Reading a nanobody interface with an MmcQ/YjbR family protein

The starting design is a nanobody modelled against an MmcQ/YjbR family DNA-binding protein from Microbacterium. Its CDR1, CDR2 and neighbouring framework cradle the target's C-terminal tail, while CDR3 reaches across to a largely acidic patch. Every structure and binding outcome here is inferred by computation, and none is observed.

Target sequence: MAAIEDVRALGTELERSYPVRVRGRLKFRVGQLVYVAFSLDESVMGFAFPKEEREALVGGDPRKFQMPSTSDLRFNWVHAELAALEPAEARELVVDAWRMVVPNKLARAYDLAHPGGPG

Starting nanobody: QVQLVESGGGSVQAGGSLRLSCAASGSISRFTVIGWYRQAPGKQRELVAAIDREDVTKYADFVKGRFTISRDNAKNTVYLQMNSLKPEDTAVYYCKALARRSELSRYRIYYWGQGTQVTVSS

Modelled complex:
């Protein structure tokens, strides 16, 4: 089962990524774009995900994934229960969210440098 | 979905050659990156070589020019040509690819093969 510590380092290590805290909640950003955000108790990870595909993701495993709040439905965003994920699974979700917010050339360079994923 | 099947493993004597194949059930043009990995008994799985959509390659330091990764989009196959084999190359070799889940998806996932055994005797 995953915890925030399994993904925390990625928020600094991924290129152009930096962590911020907003009202106590940890978030990962590229520029002005938040691509990962944690609930205050750190049990839920929100992450960038194509909104056209998220109902299928949630329906496929509702213990792991949940729809975002009504106010966030307009964004490419979905929620995961960290404790329902394996650590490697959580890290892969963070990297894929990051790919959505960086140029394709940068994502490709990462993928070639880490062809098996973030570990 | 995509399946990866490795083949071409076997036993050879030191100094010999083998060519591994990783055949995909779908088009490998969807693959962002494809890599070969190996795992010897009691050791961690390690990268051997990788190739991306633009044919940019990466090799582990231990390869030292002995192995070549390539791909054939028409055959949906990625190859690892292994020359000048050494006993320390003995391992199960796996292919792993990062690809979009479908042609219409922007979400990427990893696909693994089952592995093929390579044994190099002295």
């Amino acid at each position: 089962m995953a915890a925030i510590e399994d993904v925390r380092a990625l928020g600094t290590e991924l290129e152009r990524s930096y962590p911020v805290r907003v009202r106590g909640r940890l978030k990962f950003r590229v520029g002005q774009l938040v691509y990962v955000a944690f609930s205050l108790d750190e049990s839920v990870m929100g992450f960038a995900f194509p909104k056209e595909e998220r109902e299928a993701l949630v329906g496929g495993d509702p213990r792991k994934f949940q729809m975002p709040s009504t106010s966030d439905l307009r964004f490419n965003w979905v929620h995961a229960e960290l404790a329902a994920l394996e650590p490697a699974e959580a890290r892969e979700l963070v990297v894929d969210a990051w790919r959505m917010v960086v140029p394709n050339k940068l994502a490709r360079a990462y993928d070639l440098a880490h062809p098996g994923g973030p570990g | 979905q995509v399946q990866l099947v490795e083949s071409g493993g076997g036993s050879v004597q030191a100094g010999g050659s083998l060519r591994l194949s990783c055949a995909a059930s779908g088009s490998i043009s969807r693959f962002t990156v494809i890599g070969w990995y190996r795992q010897a008994p009691g050791k961690q799985r390690e990268l051997v070589a990788a190739i991306d959509r633009e044919d940019v390659t990466k090799y582990a330091d231990f390869v030292k020019g002995r192995f070549t990764i390539s791909r054939d989009n028409a055959k949906n196959t990625v190859y690892l040509q292994m020359n000048s084999l050494k006993p320390e190359d003995t391992a199960v070799y796996y292919c792993k690819a990062l690809a979009r889940r479908s042609e219409l998806s922007r979400y990427r996932i990893y696909y693994w093969g089952q592995g093929t055994q390579v044994t190099v005797s002295s």

Numbering runs sequentially along each chain and follows no antibody scheme. Edits always refer to the binder, and each variant is compared with the template, the best design so far.

We begin with R106K+Y107R. Binder Arg106 touches target Pro50, Glu52 and Glu53, and binder Tyr107 rests on target Phe49 and Glu53. The pair leaves the nanobody a weaker predicted binder and is dropped. Lys106 moves to target Arg99 and Met100, while Arg107 lies against Phe49 and Asp96 and pairs with Glu53. Binder residues 32, 33 and 96 lose tail contacts, which may outweigh the new charge pairing.

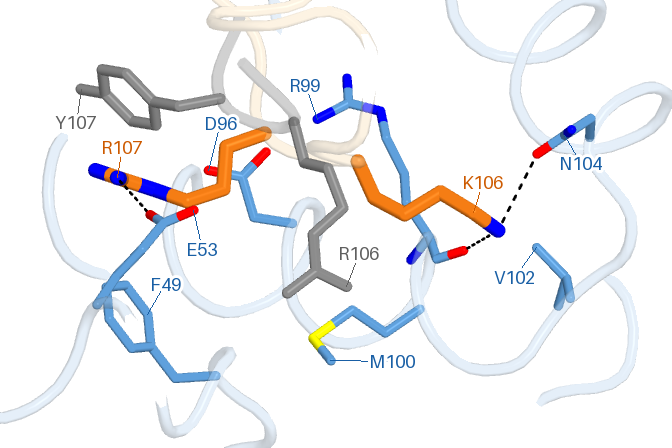
R106K+Y107R near target Phe49, Glu53, Asp96 and Arg99, with the old binder laid onto the new pose, old side chains gray, new ones orange and target residues blue. In every panel, a dashed line is a polar contact in that particular model; the text counts only contacts that most of the models share.

In K58N+L98G, binder Lys58 starts against target Leu112, hydrogen-bonded to the Ala113 backbone, and binder Leu98 leans on target Asp111. Following these edits, the complex is predicted to be more stable, and the variant becomes the template. Asn58 bonds to the Leu112 backbone, Gly98 only grazes Pro115, and binder Asp52 gains a salt bridge to target Arg108. Shorter side chains may let the tail settle differently, though neither edit is tested alone.

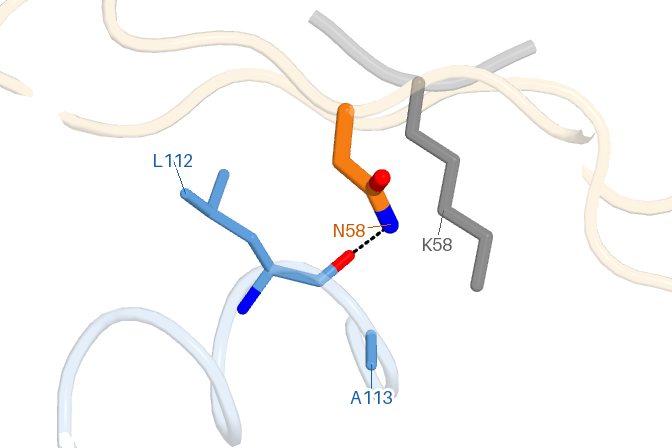
K58N beside target Leu112 and Ala113.

Now R106K+Y107R is made on this template, where binder Arg106 contacts target Pro50, Asp96 and Met100, and binder Tyr107 contacts Glu92, Leu93 and Asp96. Provided both edits are present, the binder's hold is expected to tighten, so they are kept. Lys106 touches Pro50, and Arg107 lies on Phe49 and Leu57. Binder Gly98 gains a backbone hydrogen bond with target Pro115, and binder Tyr110 bonds to target Arg99. The same edits have now given opposite results, probably because the loop sits differently in the two templates.

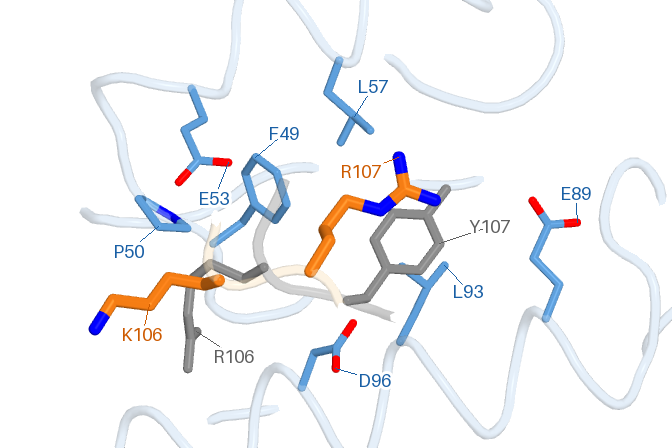
R106K+Y107R near target Phe49, Pro50, Leu57 and Asp96.

G98S+R108I alters that backbone-bonded glycine along with binder Arg108, which lies along target Arg99 and forms a salt bridge with Asp111. What this variant does to predicted binding is reduce it sharply, and the template stands. No reliable pose emerges, so there are no new contacts to read. Isoleucine cannot pair with aspartate, which is one plausible cause.

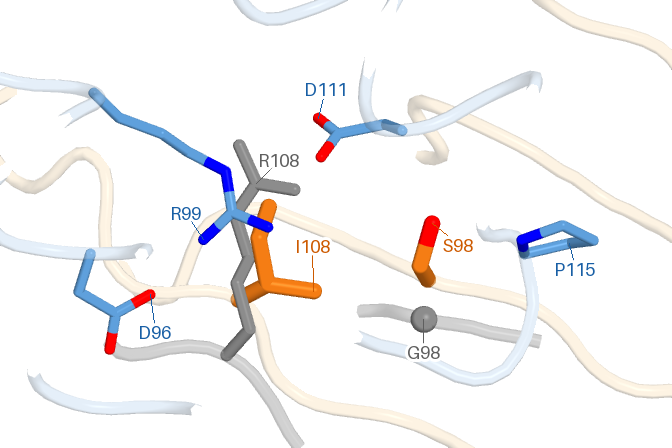
G98S+R108I with target Asp96, Arg99, Asp111 and Pro115.

In G35S+V56I, binder Gly35 only brushes target Pro115, and binder Val56 rests on Leu112. The variant is expected to bind far less avidly than the template and is set aside. Ser35 now presses on Pro115 and Ile56 still meets Leu112, but binder residue 98 loses its backbone bond, and Leu47 and Ala50 each lose a tail contact. The added bulk may push the tail out of its seat.

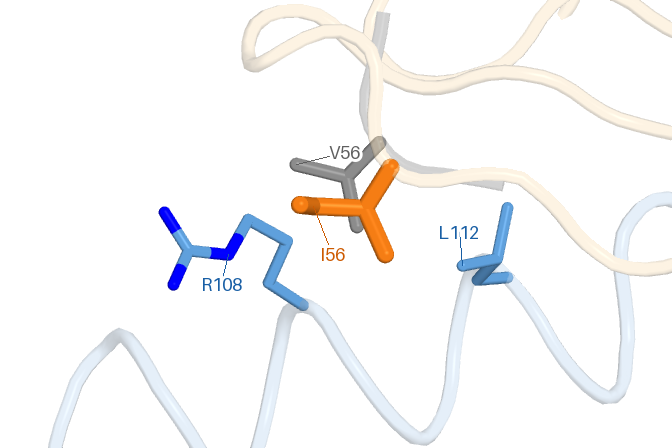
V56I near target Arg108 and Leu112.

Next comes I34Y+V56L+T57D+Y110S. Binder Ile34 skims target Pro115, Val56 contacts Leu112, and Thr57 grazes it. Binder Tyr110 spans target Glu92 and Gly116 to Pro118 while bonding to Arg99. These edits leave a much weaker predicted binder, which is discarded. The model finds no dependable pose. Losing the broad tyrosine ring is a reasonable suspect, but the other edits could contribute.

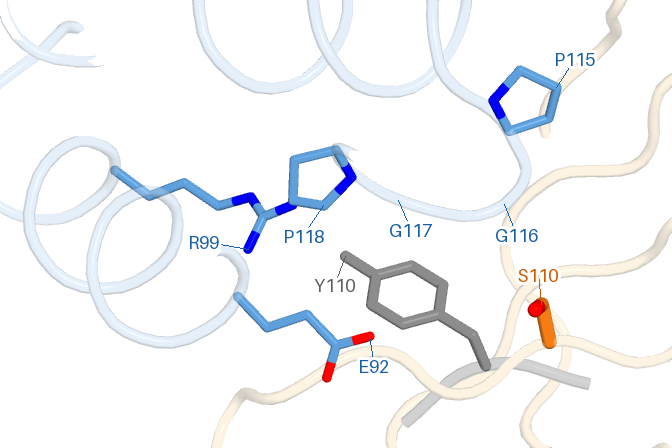
Y110S with target Glu92, Arg99 and Pro115 to Pro118.

V33Y+D52Q changes binder Val33, nestled among target Asp111, Leu112 and Pro115, and binder Asp52, which touches Leu112 and pairs with target Arg108. Following these edits, the modelled complex is far less stable, and the template stays. The binder cannot be placed with confidence. Tyrosine may be too large for the valine's niche, and glutamine gives up the negative charge.

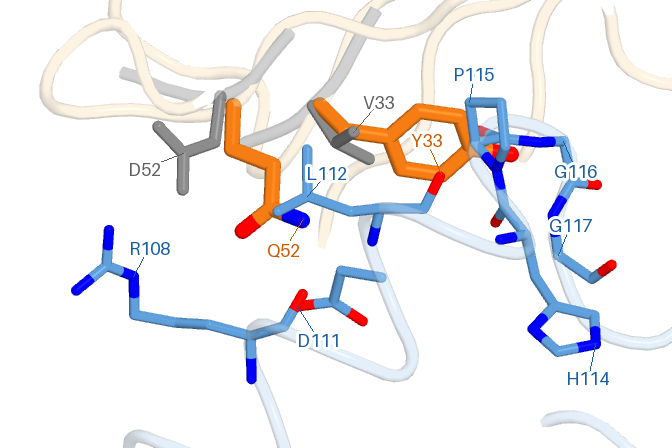
V33Y+D52Q laid onto the template's pose, near target Arg108, Asp111, Leu112 and Pro115.

T57F+R108D replaces binder Thr57, at the edge of target Leu112, and reverses the charge of binder Arg108, the partner of target Asp111. With both present, the hold is predicted to loosen greatly, so neither is kept. Phe57 finds no lasting contact. Asp108 pairs with target Arg99 but now sits near the like-charged Asp111, which suggests that Asp111 is the more valuable partner.

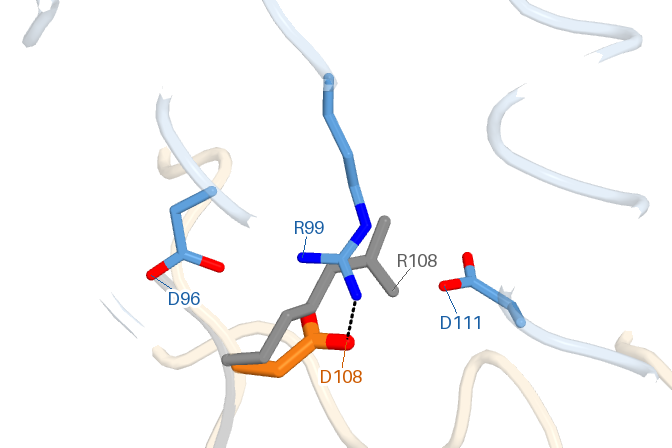
R108D among target Asp96, Arg99 and Asp111.

In A50L+R107T, binder Ala50 lies against target Leu112 and Pro115, and binder Arg107 against Phe49 and Leu57. The computed effect on binding is a large reduction, and the variant is dropped. Its pose is too uncertain to interpret. Leucine might crowd the tail, or threonine might be too short to reach Phe49.

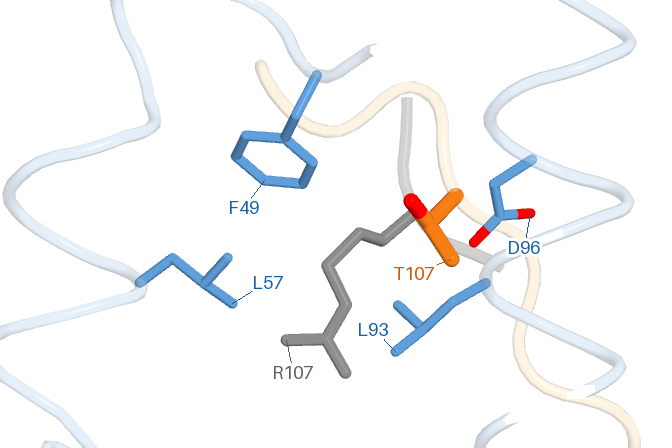
R107T laid onto the template's pose, near target Phe49, Leu57, Leu93 and Asp96.

R53N+G98A changes binder Arg53, which has no persistent target contact, and binder Gly98, whose backbone bonds to target Pro115. The variant is predicted to bind more avidly and becomes the template. Asn53 hydrogen-bonds to target Arg108, Ala98 keeps the backbone bond, and binder Thr32 gains a bond to Asp111. Removing a positive charge near the target's arginine may help, as may stiffening the backbone with alanine.

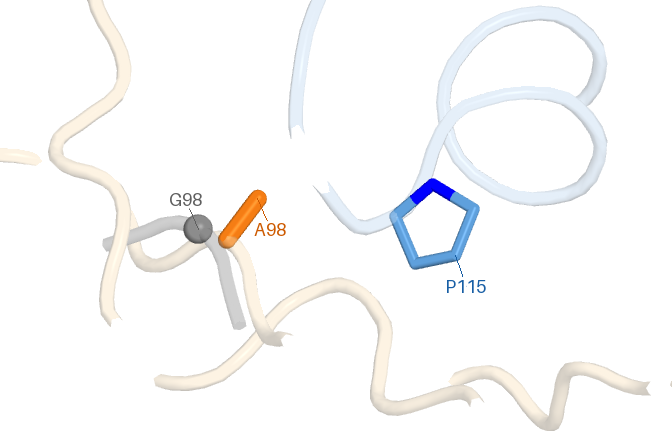
G98A beside target Pro115.

In F31L+V56S, binder Phe31 has no regular partner on the target, while Val56 rests on Leu112. The edits leave an about equally good binder in the prediction, and the template is unchanged. Leu31 stays unengaged, Ser56 only skims Leu112, and binder Leu47 loses touch with Ala113. The valine's packing seems to contribute little.

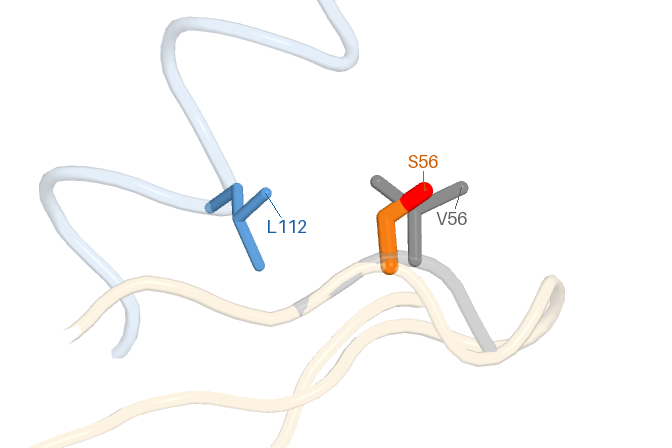
V56S beside target Leu112.

R107L+R108Y removes two binder arginines. In the current template, Arg107 touches target Phe49 and Asp96 and pairs with Glu53, while Arg108 contacts Asp96 and Arg99 and pairs with Asp111. Following these edits, the complex is computed to be less stable, and they are dropped. Leu107 retains the packing and Tyr108 hydrogen-bonds to Asp111, but both salt bridges vanish, as do the bonds from binder Thr32 and Asn53. Packing and a neutral bond apparently cannot replace the charges.

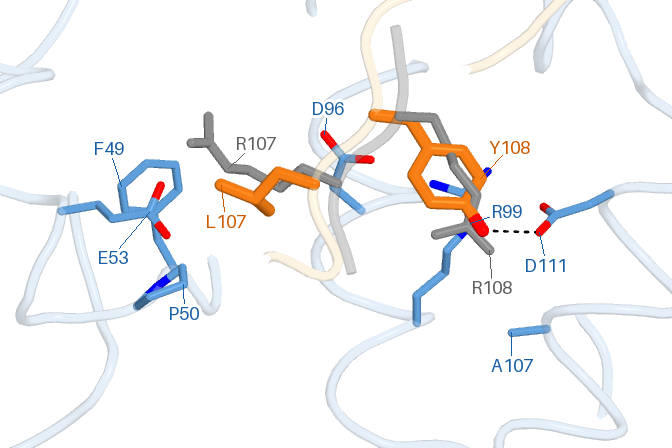
R107L+R108Y near target Phe49, Glu53, Asp96, Arg99 and Asp111.

R100A+R107L changes binder Arg100, which just reaches target Asn104, and again Arg107, the partner of target Glu53. With this pair present, the modelled hold loosens greatly, and the template stands. Ala100 makes no stable contact, and Leu107 packs on Phe49 and Asp96 without a salt bridge. Binder Thr32 and Ala98 also lose their hydrogen bonds, hinting that the disturbance spreads to the grip on the tail.

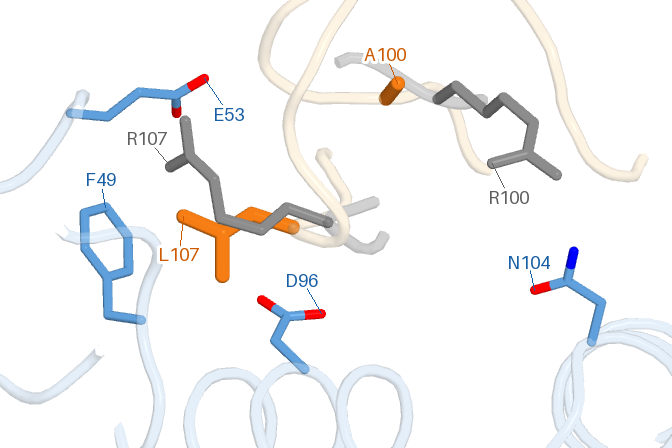
R100A+R107L with target Phe49, Glu53, Asp96 and Asn104.

In E54D+A98M, binder Glu54 both packs against and pairs with target Arg108, and binder Ala98 bonds to the Pro115 backbone. This variant sharply reduces predicted binding and is set aside. Asp54 keeps the salt bridge but not the packing. Met98 presses on Asp111 and Pro115 without the backbone bond, binder Thr32 and Asn53 lose their bonds, and Arg107 swaps Glu53 for Asp96. A long side chain at 98 may wedge the backbones apart, though E54D could share the blame.

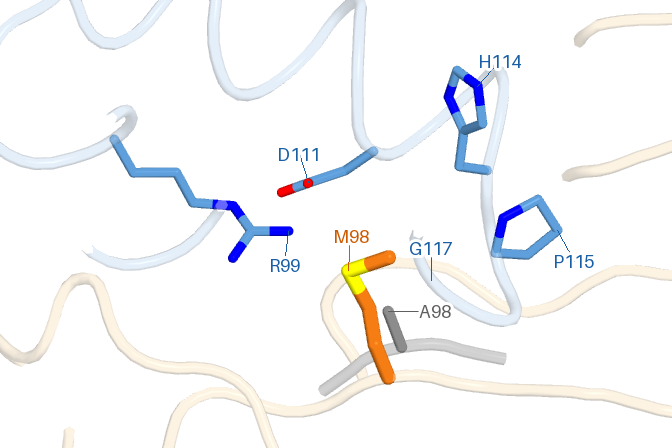
A98M near target Arg99, Asp111 and Pro115.

In F31L+T32L+V56S+L104G, binder Thr32 hydrogen-bonds to target Asp111 and Val56 rests on Leu112, while Phe31 and Leu104 have no consistent target contacts. The variant is predicted to bind more avidly than the template and replaces it. Leu32 only grazes target Arg108 and Asp111, Ser56 skims Leu112, and Leu31 and Gly104 remain unengaged. These contacts do not explain the gain. Since F31L+V56S was about neutral, T32L or L104G probably matters, alone or in combination with the rest.

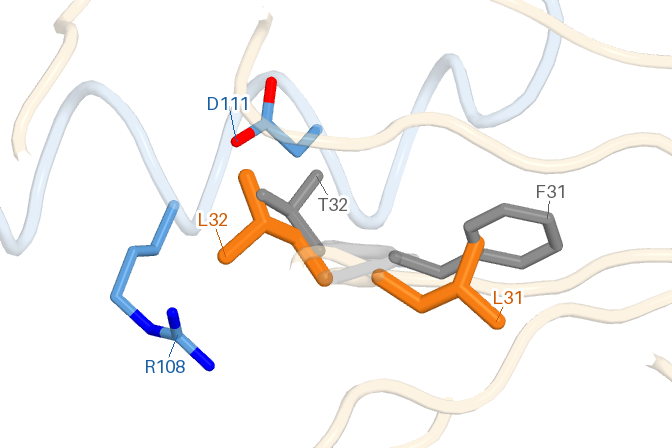
F31L and T32L with target Arg108 and Asp111.

This last variant is the best overall, with a confidently modelled interface and far better predicted binding than the start. It carries F31L+T32L+R53N+V56S+K58N+L98A+L104G+R106K+Y107R.

Final nanobody: QVQLVESGGGSVQAGGSLRLSCAASGSISRLLVIGWYRQAPGKQRELVAAIDNEDSTNYADFVKGRFTISRDNAKNTVYLQMNSLKPEDTAVYYCKAAARRSEGSKRRIYYWGQGTQVTVSS

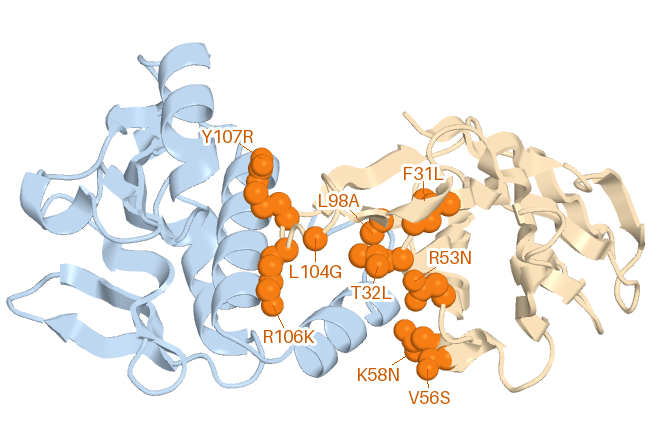
The final complex, with the target pale blue, the binder pale orange and side chains that differ from the start as orange spheres.

The predictions favor a close-fitting cradle for target Leu112, Pro115 and Gly116. Binder Val33 and Ala50 supply compact nonpolar surfaces, supported by Tyr37 and Leu47, while Asn58 bonds to the tail's backbone. Alanine or glycine at binder position 98 allows a backbone bond with Pro115, and the ring of Tyr110 covers the end of the tail.

Around this cradle, the predictions favor matched charges. Target Arg108 suits the acidic and polar trio of binder Asp52, Asn53 and Glu54, while target Glu53 and Asp111 suit arginines at binder positions 107 and 108. They disfavor removing those arginines or Tyr110, and adding bulk at binder positions 33, 35, 50, 56 or 98. Because every variant combines edits, these preferences are inferences about individual positions, and they may shift with the template.